# Nanobody substitutions against an IS116/IS110/IS902 transposase

The target is a bacterial transposase IS116/IS110/IS902 C-terminal domain-containing protein, possibly just one domain of it.

Target sequence: MHLIPQSKLAQNIQSITGFGIICATELAAEIGTISRFASEPALARYIGMAPLDNSSGVYSGTKAGKQINRRAKAAMMTAVARHYYHTPQSKEYYLKKRAEGKKHNQAVRSLGRHITRVIWSLVKHDKFYVERVNLKESA

Starting nanobody sequence: QVQLVESGGGLVRTGGSLRLSCAASGSIFGFFHMKWYRQAPGLQREWIATIYFNGRTEYASSVEGRFTGSRENEETVYLYLNNLEPEDTAVYYCEVLVLETDETYWGQGTQVTVSS

Computed backbone of the complex, before any changes:
């Protein structure tokens, strides 16, 4: 891994507590770039963080938009479980879901759905901020 | 949904120090960036600092070395203003970017006045 430069996507994912270099690199490799997804919900579906009981077959998309990437899902589940253990507000959310009767994996996946939105936003704003700073210095 | 509470402004003499705070509530996971801006009378609003959700910071060259941002917890960010000069007189605003919703919120501002 030290011989391959870490992508900006992996760097943004790794900035989240609980998302170490191994999980962040695996997720970045399986996702590629978030621009290939039409929307944040499409990314969430691809990485297995969307509810499984959505109306299947109603909205036929590309092959990537229809199937779950099982490696990405495994990496997300691992990282999200580490994340909530070290993050008080996320731990509170997890415990709330368990108190509501959700099983461990259901609670972790539910939290992972929210973290997918964070990943989407981190990549979007990191690129925008870097471009703004570069323009300011070149003027 | 998200509510901002700013505090810490006031009147100080040249060379003095202040601590500004910005607290964002209603964020369920503490995933927000907090930015500080200031606006002196008759001038455009100027970005001065960003405190990222993970505690990393960036500063405008005009304040680097004098101002320090830190994240107290998942809801609160401080901005320490040191070695204040009259040119630092402005209304200081916090802006919160909530990462989960991609929404931004502004505080109402806190006045910092530096007397000679």
């Amino acid at each position: 891994m030290h011989l391959i430069p870490q992508s900006k996507l992996a760097q943004n994912i790794q900035s989240i507590t609980g998302f170490g270099i191994i999980c962040a690199t695996e997720l970045a490799a399986e996702i590629g770039t978030i621009s290939r997804f039409a929307s944040e919900p499409a990314l969430a579906r691809y990485i297995g963080m969307a509810p499984l009981d959505n109306s299947s077959g109603v909205y036929s998309g590309t092959k990537a938009g229809k199937q779950i990437n099982r490696r990405a899902k495994a990496a997300m589940m691992t990282a999200v479980a580490r994340h909530y253990y070290h993050t008080p507000q996320s731990k509170e959310y997890y415990l709330k879901k368990r108190a509501e009767g959700k099983k461990h994996n259901q609670a972790v996946r539910s939290l992972g759905r929210h973290i997918t939105r964070v990943i989407w936003s981190l990549v979007k704003h990191d690129k925008f901020y870097v471009e703004r700073v570069n323009l300011k210095e070149s003027a | 949904q998200v509510q901002l509470v700013e505090s810490g402004g006031g009147l100080v003499r040249t060379g003095g120090s202040l601590r500004l705070s910005c607290a964002a509530s209603g964020s369920i996971f503490g995933f927000f960036h907090m930015k500080w801006y200031r606006q002196a009378p008759g001038l455009q609003r100027e970005w001065i600092a960003t405190i990222y959700f993970n505690g990393r910071t960036e500063y405008a060259s005009s304040v680097e070395g004098r101002f320090t941002g830190s994240r107290e917890n998942e809801e609160t960010v401080y901005l320490y203003l040191n070695n204040l000069e009259p040119e630092d007189t402005a209304v200081y605003y916090c802006e919160v970017l909530v990462l989960e919703t991609d929404e931004t919120y502004w505080g109402q501002g806190t006045q910092v006045t530096v007397s000679s």

The site is mostly helical. Target Ile16, Leu111, Ile115, Val118 and Leu122 offer nonpolar surface, while Gln89, His114, Arg117, Ser121, Lys124 and His125 offer polar partners. Numbering runs sequentially along each chain and follows no antibody scheme.

All structures, and all judgments of whether binding rises or falls, are computed rather than measured. Each design is made from and compared with the template, the best design so far.

## Lys35Arg + Leu99Phe

Binder Lys35 in CDR1 only grazes target Tyr129. Leu99 in CDR3 packs against target Val118, Ser121 and Leu122, and its backbone hydrogen-bonds to Ser121.

The predicted outcome is a loss of affinity, and the template stays. No reliable pose emerges. A rigid ring may fit poorly where leucine meets the helix, though Lys35Arg could also be responsible.

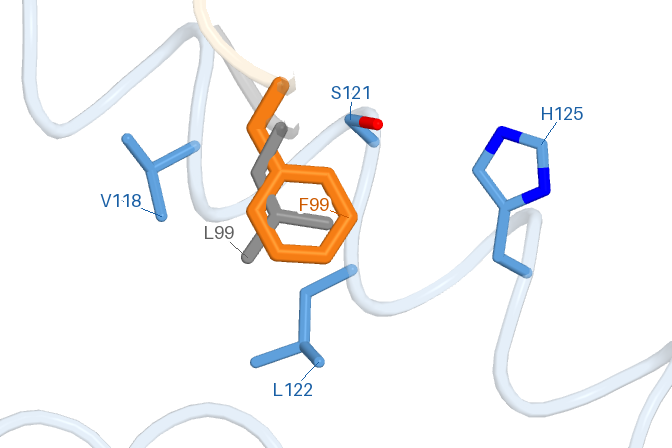
Leu99Phe beside target Val118, Ser121, Leu122 and His125, with the old side chain gray, the new one orange and target residues blue. Each close-up shows one of several predicted models, with close polar atoms joined by dashes; only those that persist from model to model count as bonds in the text.

## Ser27Glu + Phe31Ser + Tyr52Asn + Phe53Leu

In CDR1, Ser27 brushes target Gln89, and Phe31 rests on target Ile16, His83, Ile115 and Val118. In CDR2, Tyr52 skims target Tyr129, and Phe53 lies against target Ser15, Ile16 and Leu122.

Predicted affinity falls sharply, so the design is dropped. Its placement is uncertain, but removing three aromatic rings plausibly strips away much of the packing surface.

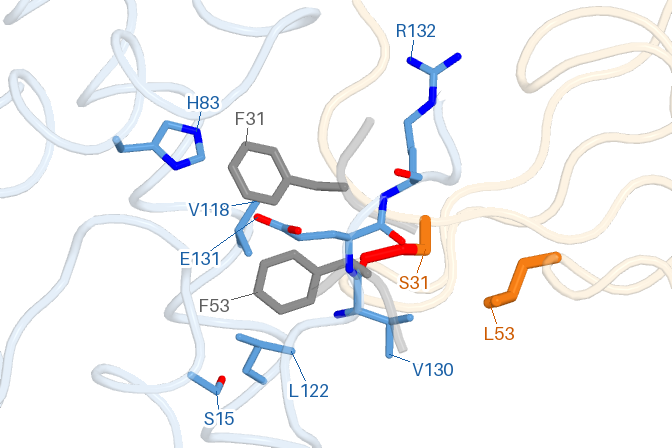
Phe31Ser and Phe53Leu with target Ser15, His83, Val118 and Leu122.

## Gly30Thr + Phe53Leu

Binder Gly30 makes a backbone hydrogen bond to target Gln89, and Phe53 covers target Ser15, Ile16 and Leu122.

Modelled binding is weaker than the template's, and neither substitution is kept. The complex cannot be placed with confidence. Threonine may restrict a backbone that needs glycine's freedom, or leucine may poorly replace a flat ring.

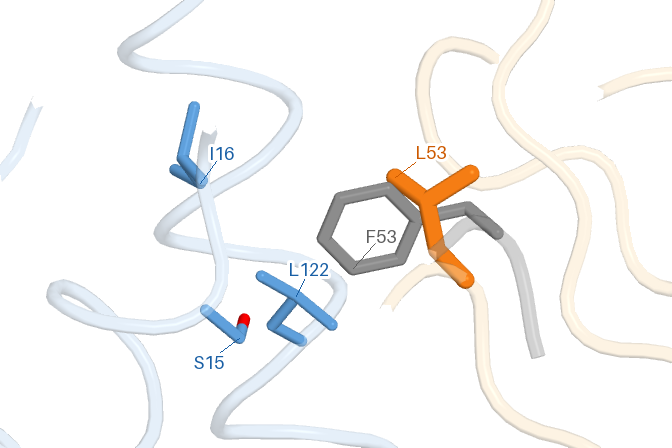
Phe53Leu near target Ser15, Ile16 and Leu122.

## Phe31Tyr + Asp102Leu

Binder Phe31 occupies the patch around target Ile16 and Val118. Asp102 in CDR3 forms a salt bridge with target Lys124 and hydrogen bonds with Ser121 and His125.

The prediction is a large loss of affinity, leaving the template unchanged. There is no dependable pose. Leucine cannot supply aspartate's polar bonds, a likely cost, and tyrosine brings a hydroxyl into largely nonpolar surroundings.

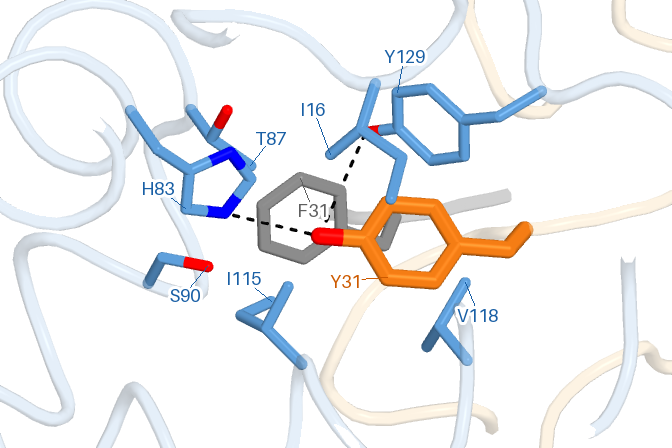
Phe31Tyr among target Ile16, His83, Ile115 and Val118.

## Phe29Arg + Tyr52Phe + Phe53Ile + Leu99Phe

Binder Phe29 in CDR1 nestles against target Ser90, Tyr93, Leu111 and His114. Tyr52 is marginal, while Phe53 and Leu99 both reach target Leu122.

Computed affinity decreases greatly, and the design is set aside. No convincing pose is found. Putting a charge in Phe29's mostly uncharged niche may be costly, but other packing residues change too.

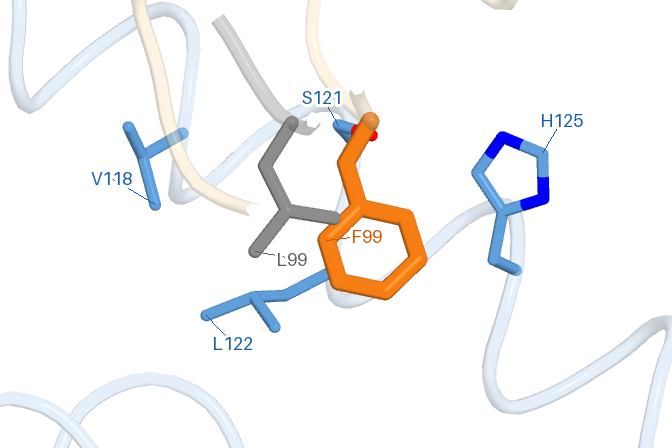
Leu99Phe, overlaid on the template's pose, with target Val118, Ser121, Leu122 and His125.

## Phe29His + Phe31Trp + Glu100Arg + Asp102Glu

Binder Phe29 and Phe31 provide CDR1's packing. In CDR3, Glu100 hydrogen-bonds to target His114 and pairs with Arg117, while Asp102 pairs with target Lys124.

This design is expected to bind far more weakly than the template, which stands. Its pose is unresolved. Arginine at 100 would face a like charge in target Arg117, and the altered rings may also fit badly.

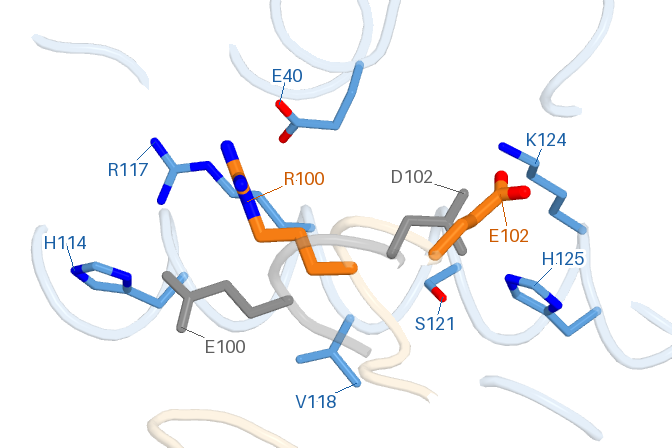
Glu100Arg and Asp102Glu, overlaid on the template's pose, near target His114, Arg117, Lys124 and His125.

## Phe31Tyr + Asp102Lys

Binder Phe31 packs around target Ile16 and Val118, and Asp102 engages target Ser121, Lys124 and His125.

A steep loss of affinity is predicted, and nothing carries forward. Again the model yields no trustworthy pose. Lysine would replace attraction to target Lys124 with repulsion, although this design, like the one with Asp102Leu, also carries Tyr31.

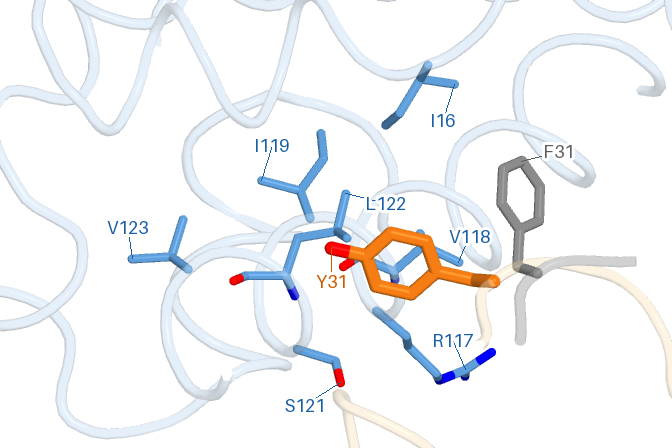
Phe31Tyr, overlaid on the template's pose, with target Ile16, Val118, Ser121 and Leu122.

## Ile28Leu + Glu58Pro

Binder Ile28 in CDR1 lightly touches target Gln89 and His114. Glu58 in CDR2 hydrogen-bonds to target Tyr129.

Predicted affinity increases, and this design becomes the template. Leu28 just grazes Gln89, and Pro58 has no steady partner. Binder Phe53 also loses its packing on target Ser15, and framework Glu74 its packing on Gln89. The contacts do not explain the gain.

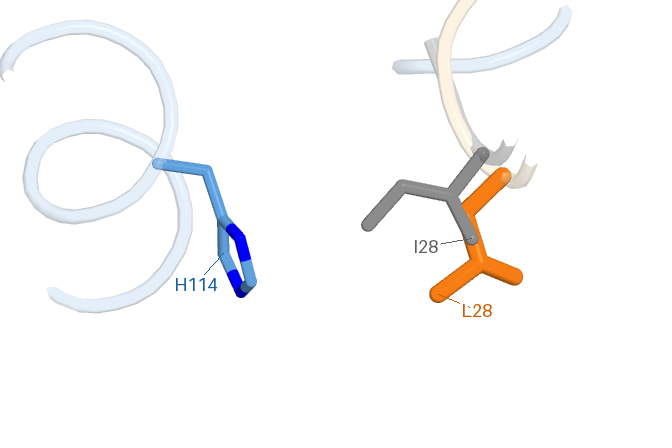
Ile28Leu beside target His114.

## Leu28Asn + Phe29Gln + Arg56Ser + Asp102His

Binder Leu28 skims target Gln89, and Phe29 fills its niche by target Tyr93 and Leu111. Arg56 in CDR2 pairs with target Asp126 and packs on Tyr129. Asp102 bonds to target Ser121, Lys124 and His125.

Modelled binding is much weaker than the template's, so the design is discarded. No pose is well supported. Giving up an aromatic anchor and two salt bridges together probably costs too much.

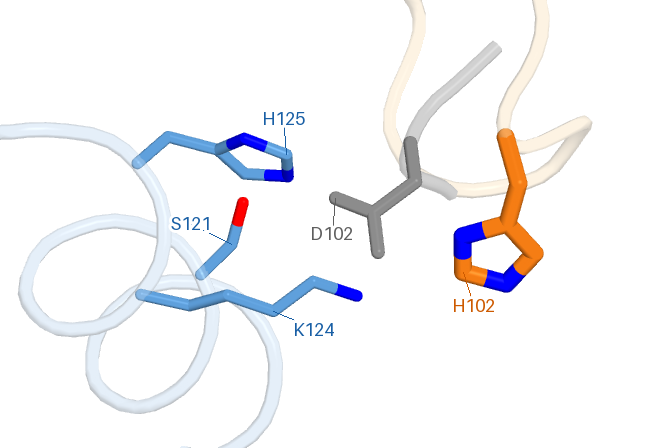
Asp102His, overlaid on the template's pose, with target Ser121, Lys124 and His125.

## Leu28Thr + Phe31Tyr

Binder Leu28 has only a glancing contact with target Gln89, whereas Phe31 packs on target Ile16, His83, Ile115 and Val118.

The computed outcome is a loss of affinity, and the template stays. Thr28 remains marginal. Tyr31 gains a hydrogen bond to His83 but no longer packs on Ile115, perhaps a poor exchange. Because tyrosine allows a pose here, the more severe earlier losses with Phe31Tyr probably owe something to replacing Asp102.

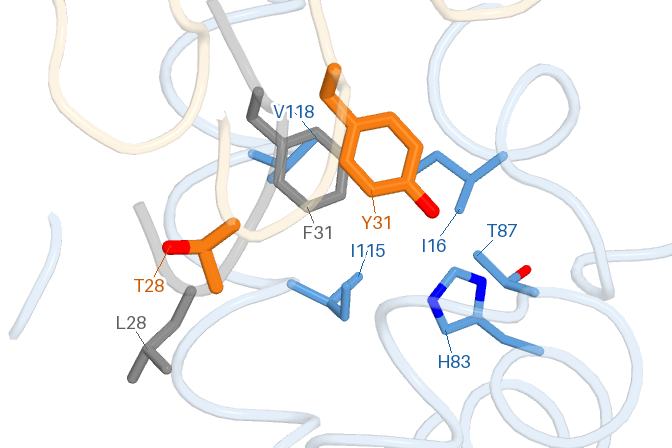
Phe31Tyr and Leu28Thr with target Ile16, His83, Thr87, Ile115 and Val118.

## Phe53His + Pro58Glu

Binder Phe53 now packs on target Ile16 and Leu122, and Pro58 makes no lasting contact.

Predicted affinity rises, and both substitutions enter the template. His53 gives up Ile16 but keeps Leu122 and hydrogen-bonds to target Ser15. The restored Glu58 has no steady partner. Elsewhere, the backbone of binder Phe29 bonds to target Gln89, and Glu74 engages target Pro88 and the Gln89 backbone. A polar ring may suit this boundary between serine and leucine, though its effect is not isolated.

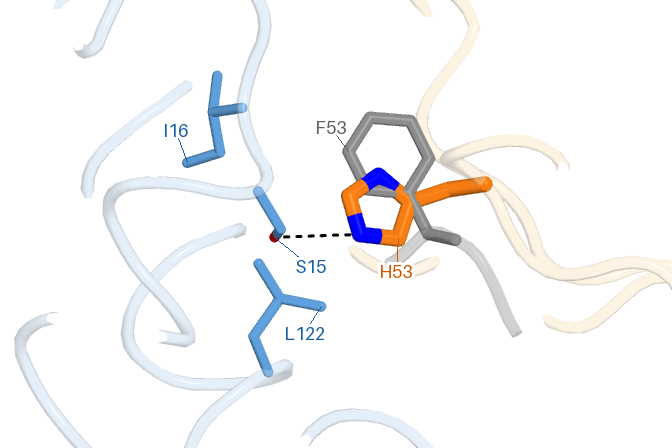
Phe53His with target Ser15, Ile16 and Leu122.

## Leu28Thr + Met34Thr + Glu100Asp + Thr101Ser

Binder Leu28 brushes target Gln89, while Met34 in CDR1 and Thr101 in CDR3 make no steady contact. Glu100 packs against and bonds to target His114 and Arg117.

This design is predicted to bind far more strongly than the template, and replaces it. Thr28 makes a backbone hydrogen bond to Gln89, while binder Gly30 and Glu75 lose their bonds to that residue. Asp100 keeps the His114 hydrogen bond and Arg117 salt bridge with a shorter side chain. Thr34 and Ser101 find no partners, and binder Lys35 now lies near the like charge of target Arg132.

A less flexible acid or subtly reshaped loops might help, but no single substitution can take the credit. Thr28 also appeared in a design with weaker predicted binding.

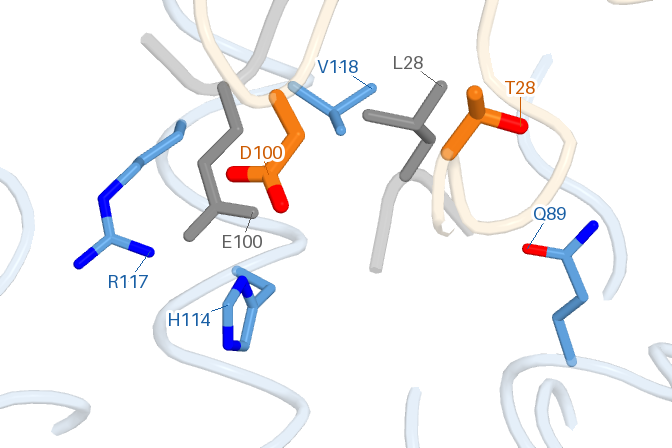
Glu100Asp and Leu28Thr with target Gln89, His114, Arg117 and Val118.

## His33Val + Asp100Val

Binder His33 in CDR1 grazes target Leu122, and Asp100 bonds to target His114 and Arg117.

The prediction is a loss of affinity, so the template holds. Val33 has no steady contact. Val100 packs on target His114 and Val118 but forms neither polar bond. Among other shifts, binder Phe29 loses its contacts with target Gln89 and Ser90, while Gly30 regains its bond to Gln89. Nonpolar packing at 100 seems a poor replacement for charge pairing, though Val33 may contribute.

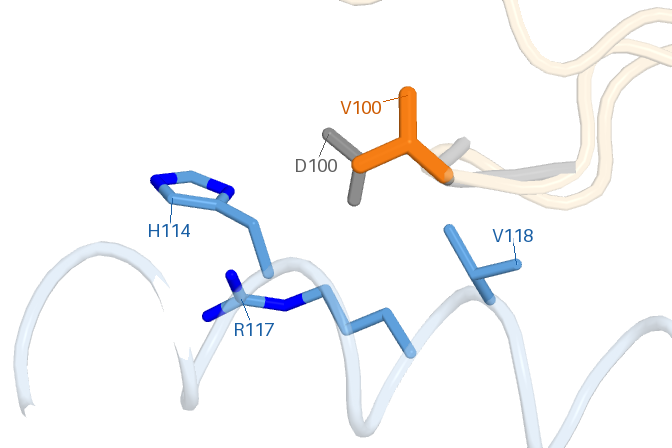
Asp100Val beside target His114, Arg117 and Val118.

## Thr34Met + Asp100Glu

These substitutions restore starting residues. Binder Thr34 has no steady target contact, and Asp100 engages target His114 and Arg117.

Computed affinity decreases, and the template is retained. Met34 finds no partner. Glu100 keeps both polar bonds and adds packing on target Arg117 and Val118. However, binder His53 loses its bond to the target Ser15 backbone, and Glu58 loses the contact with target Tyr129 that it has in the template. Thr34, Asp100 or both therefore seem to matter, perhaps by positioning the rest of the binder.

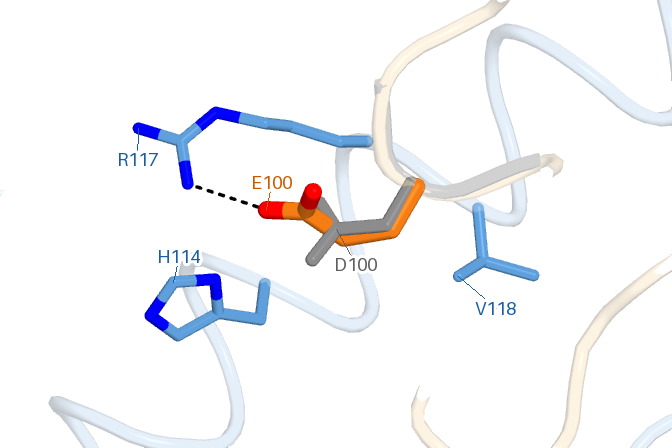
Asp100Glu beside target His114, Arg117 and Val118.

## His53Arg + Leu99Trp

Binder His53 hydrogen-bonds to target Ser15 and packs on Leu122. Leu99 sits against target Val118, Ser121 and Leu122.

Modelled binding is far weaker than the template's, and the design is dropped. No credible pose results. Tryptophan may be too bulky, in keeping with the designs containing Phe99, and arginine may not reproduce histidine's compact fit.

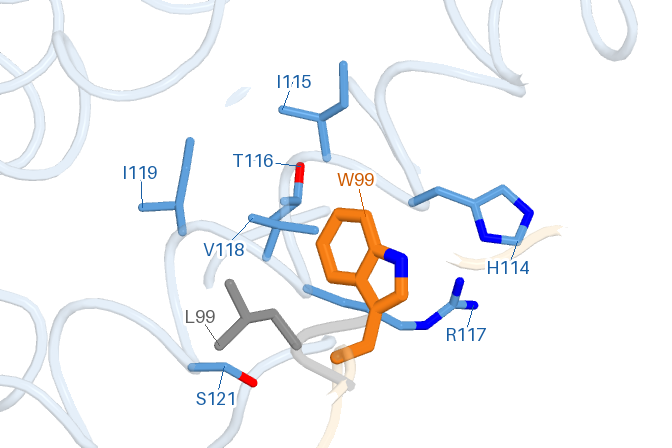
Leu99Trp, overlaid on the template's pose, with target His114, Arg117, Val118 and Ser121.

## What the target wants from a binder

The best design carries Ile28Thr + Met34Thr + Phe53His + Glu100Asp + Thr101Ser. Its modelled interface is confident, and its predicted binding is far stronger than the starting nanobody's.

Final sequence: QVQLVESGGGLVRTGGSLRLSCAASGSTFGFFHTKWYRQAPGLQREWIATIYHNGRTEYASSVEGRFTGSRENEETVYLYLNNLEPEDTAVYYCEVLVLDSDETYWGQGTQVTVSS

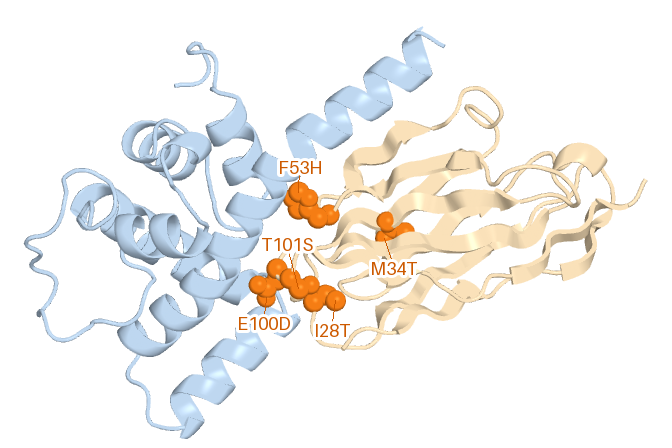
The whole final complex, with the target pale blue, the binder pale orange and side chains that differ from the start as orange spheres.

The predictions favor a nonpolar core of binder Phe29 against target Tyr93 and Leu111, Phe31 against Ile16, His83 and Val118, and Leu99 against Val118 and Leu122. Around it, they favor acids facing the target's basic residues: Asp100 at Arg117 and His114, and Asp102 at Lys124 and His125. A small polar ring, binder His53, suits the edge at target Ser15. The backbone of binder Thr28 and Phe29, along with framework Glu74, holds target Gln89, and Thr34 is worth keeping alongside Asp100.

The predictions argue against replacing the phenylalanines at binder positions 29 and 31, putting aromatic bulk at 99, or removing or reversing the charge at 100 and 102. Every design changed several positions, so these preferences are inferences from combinations.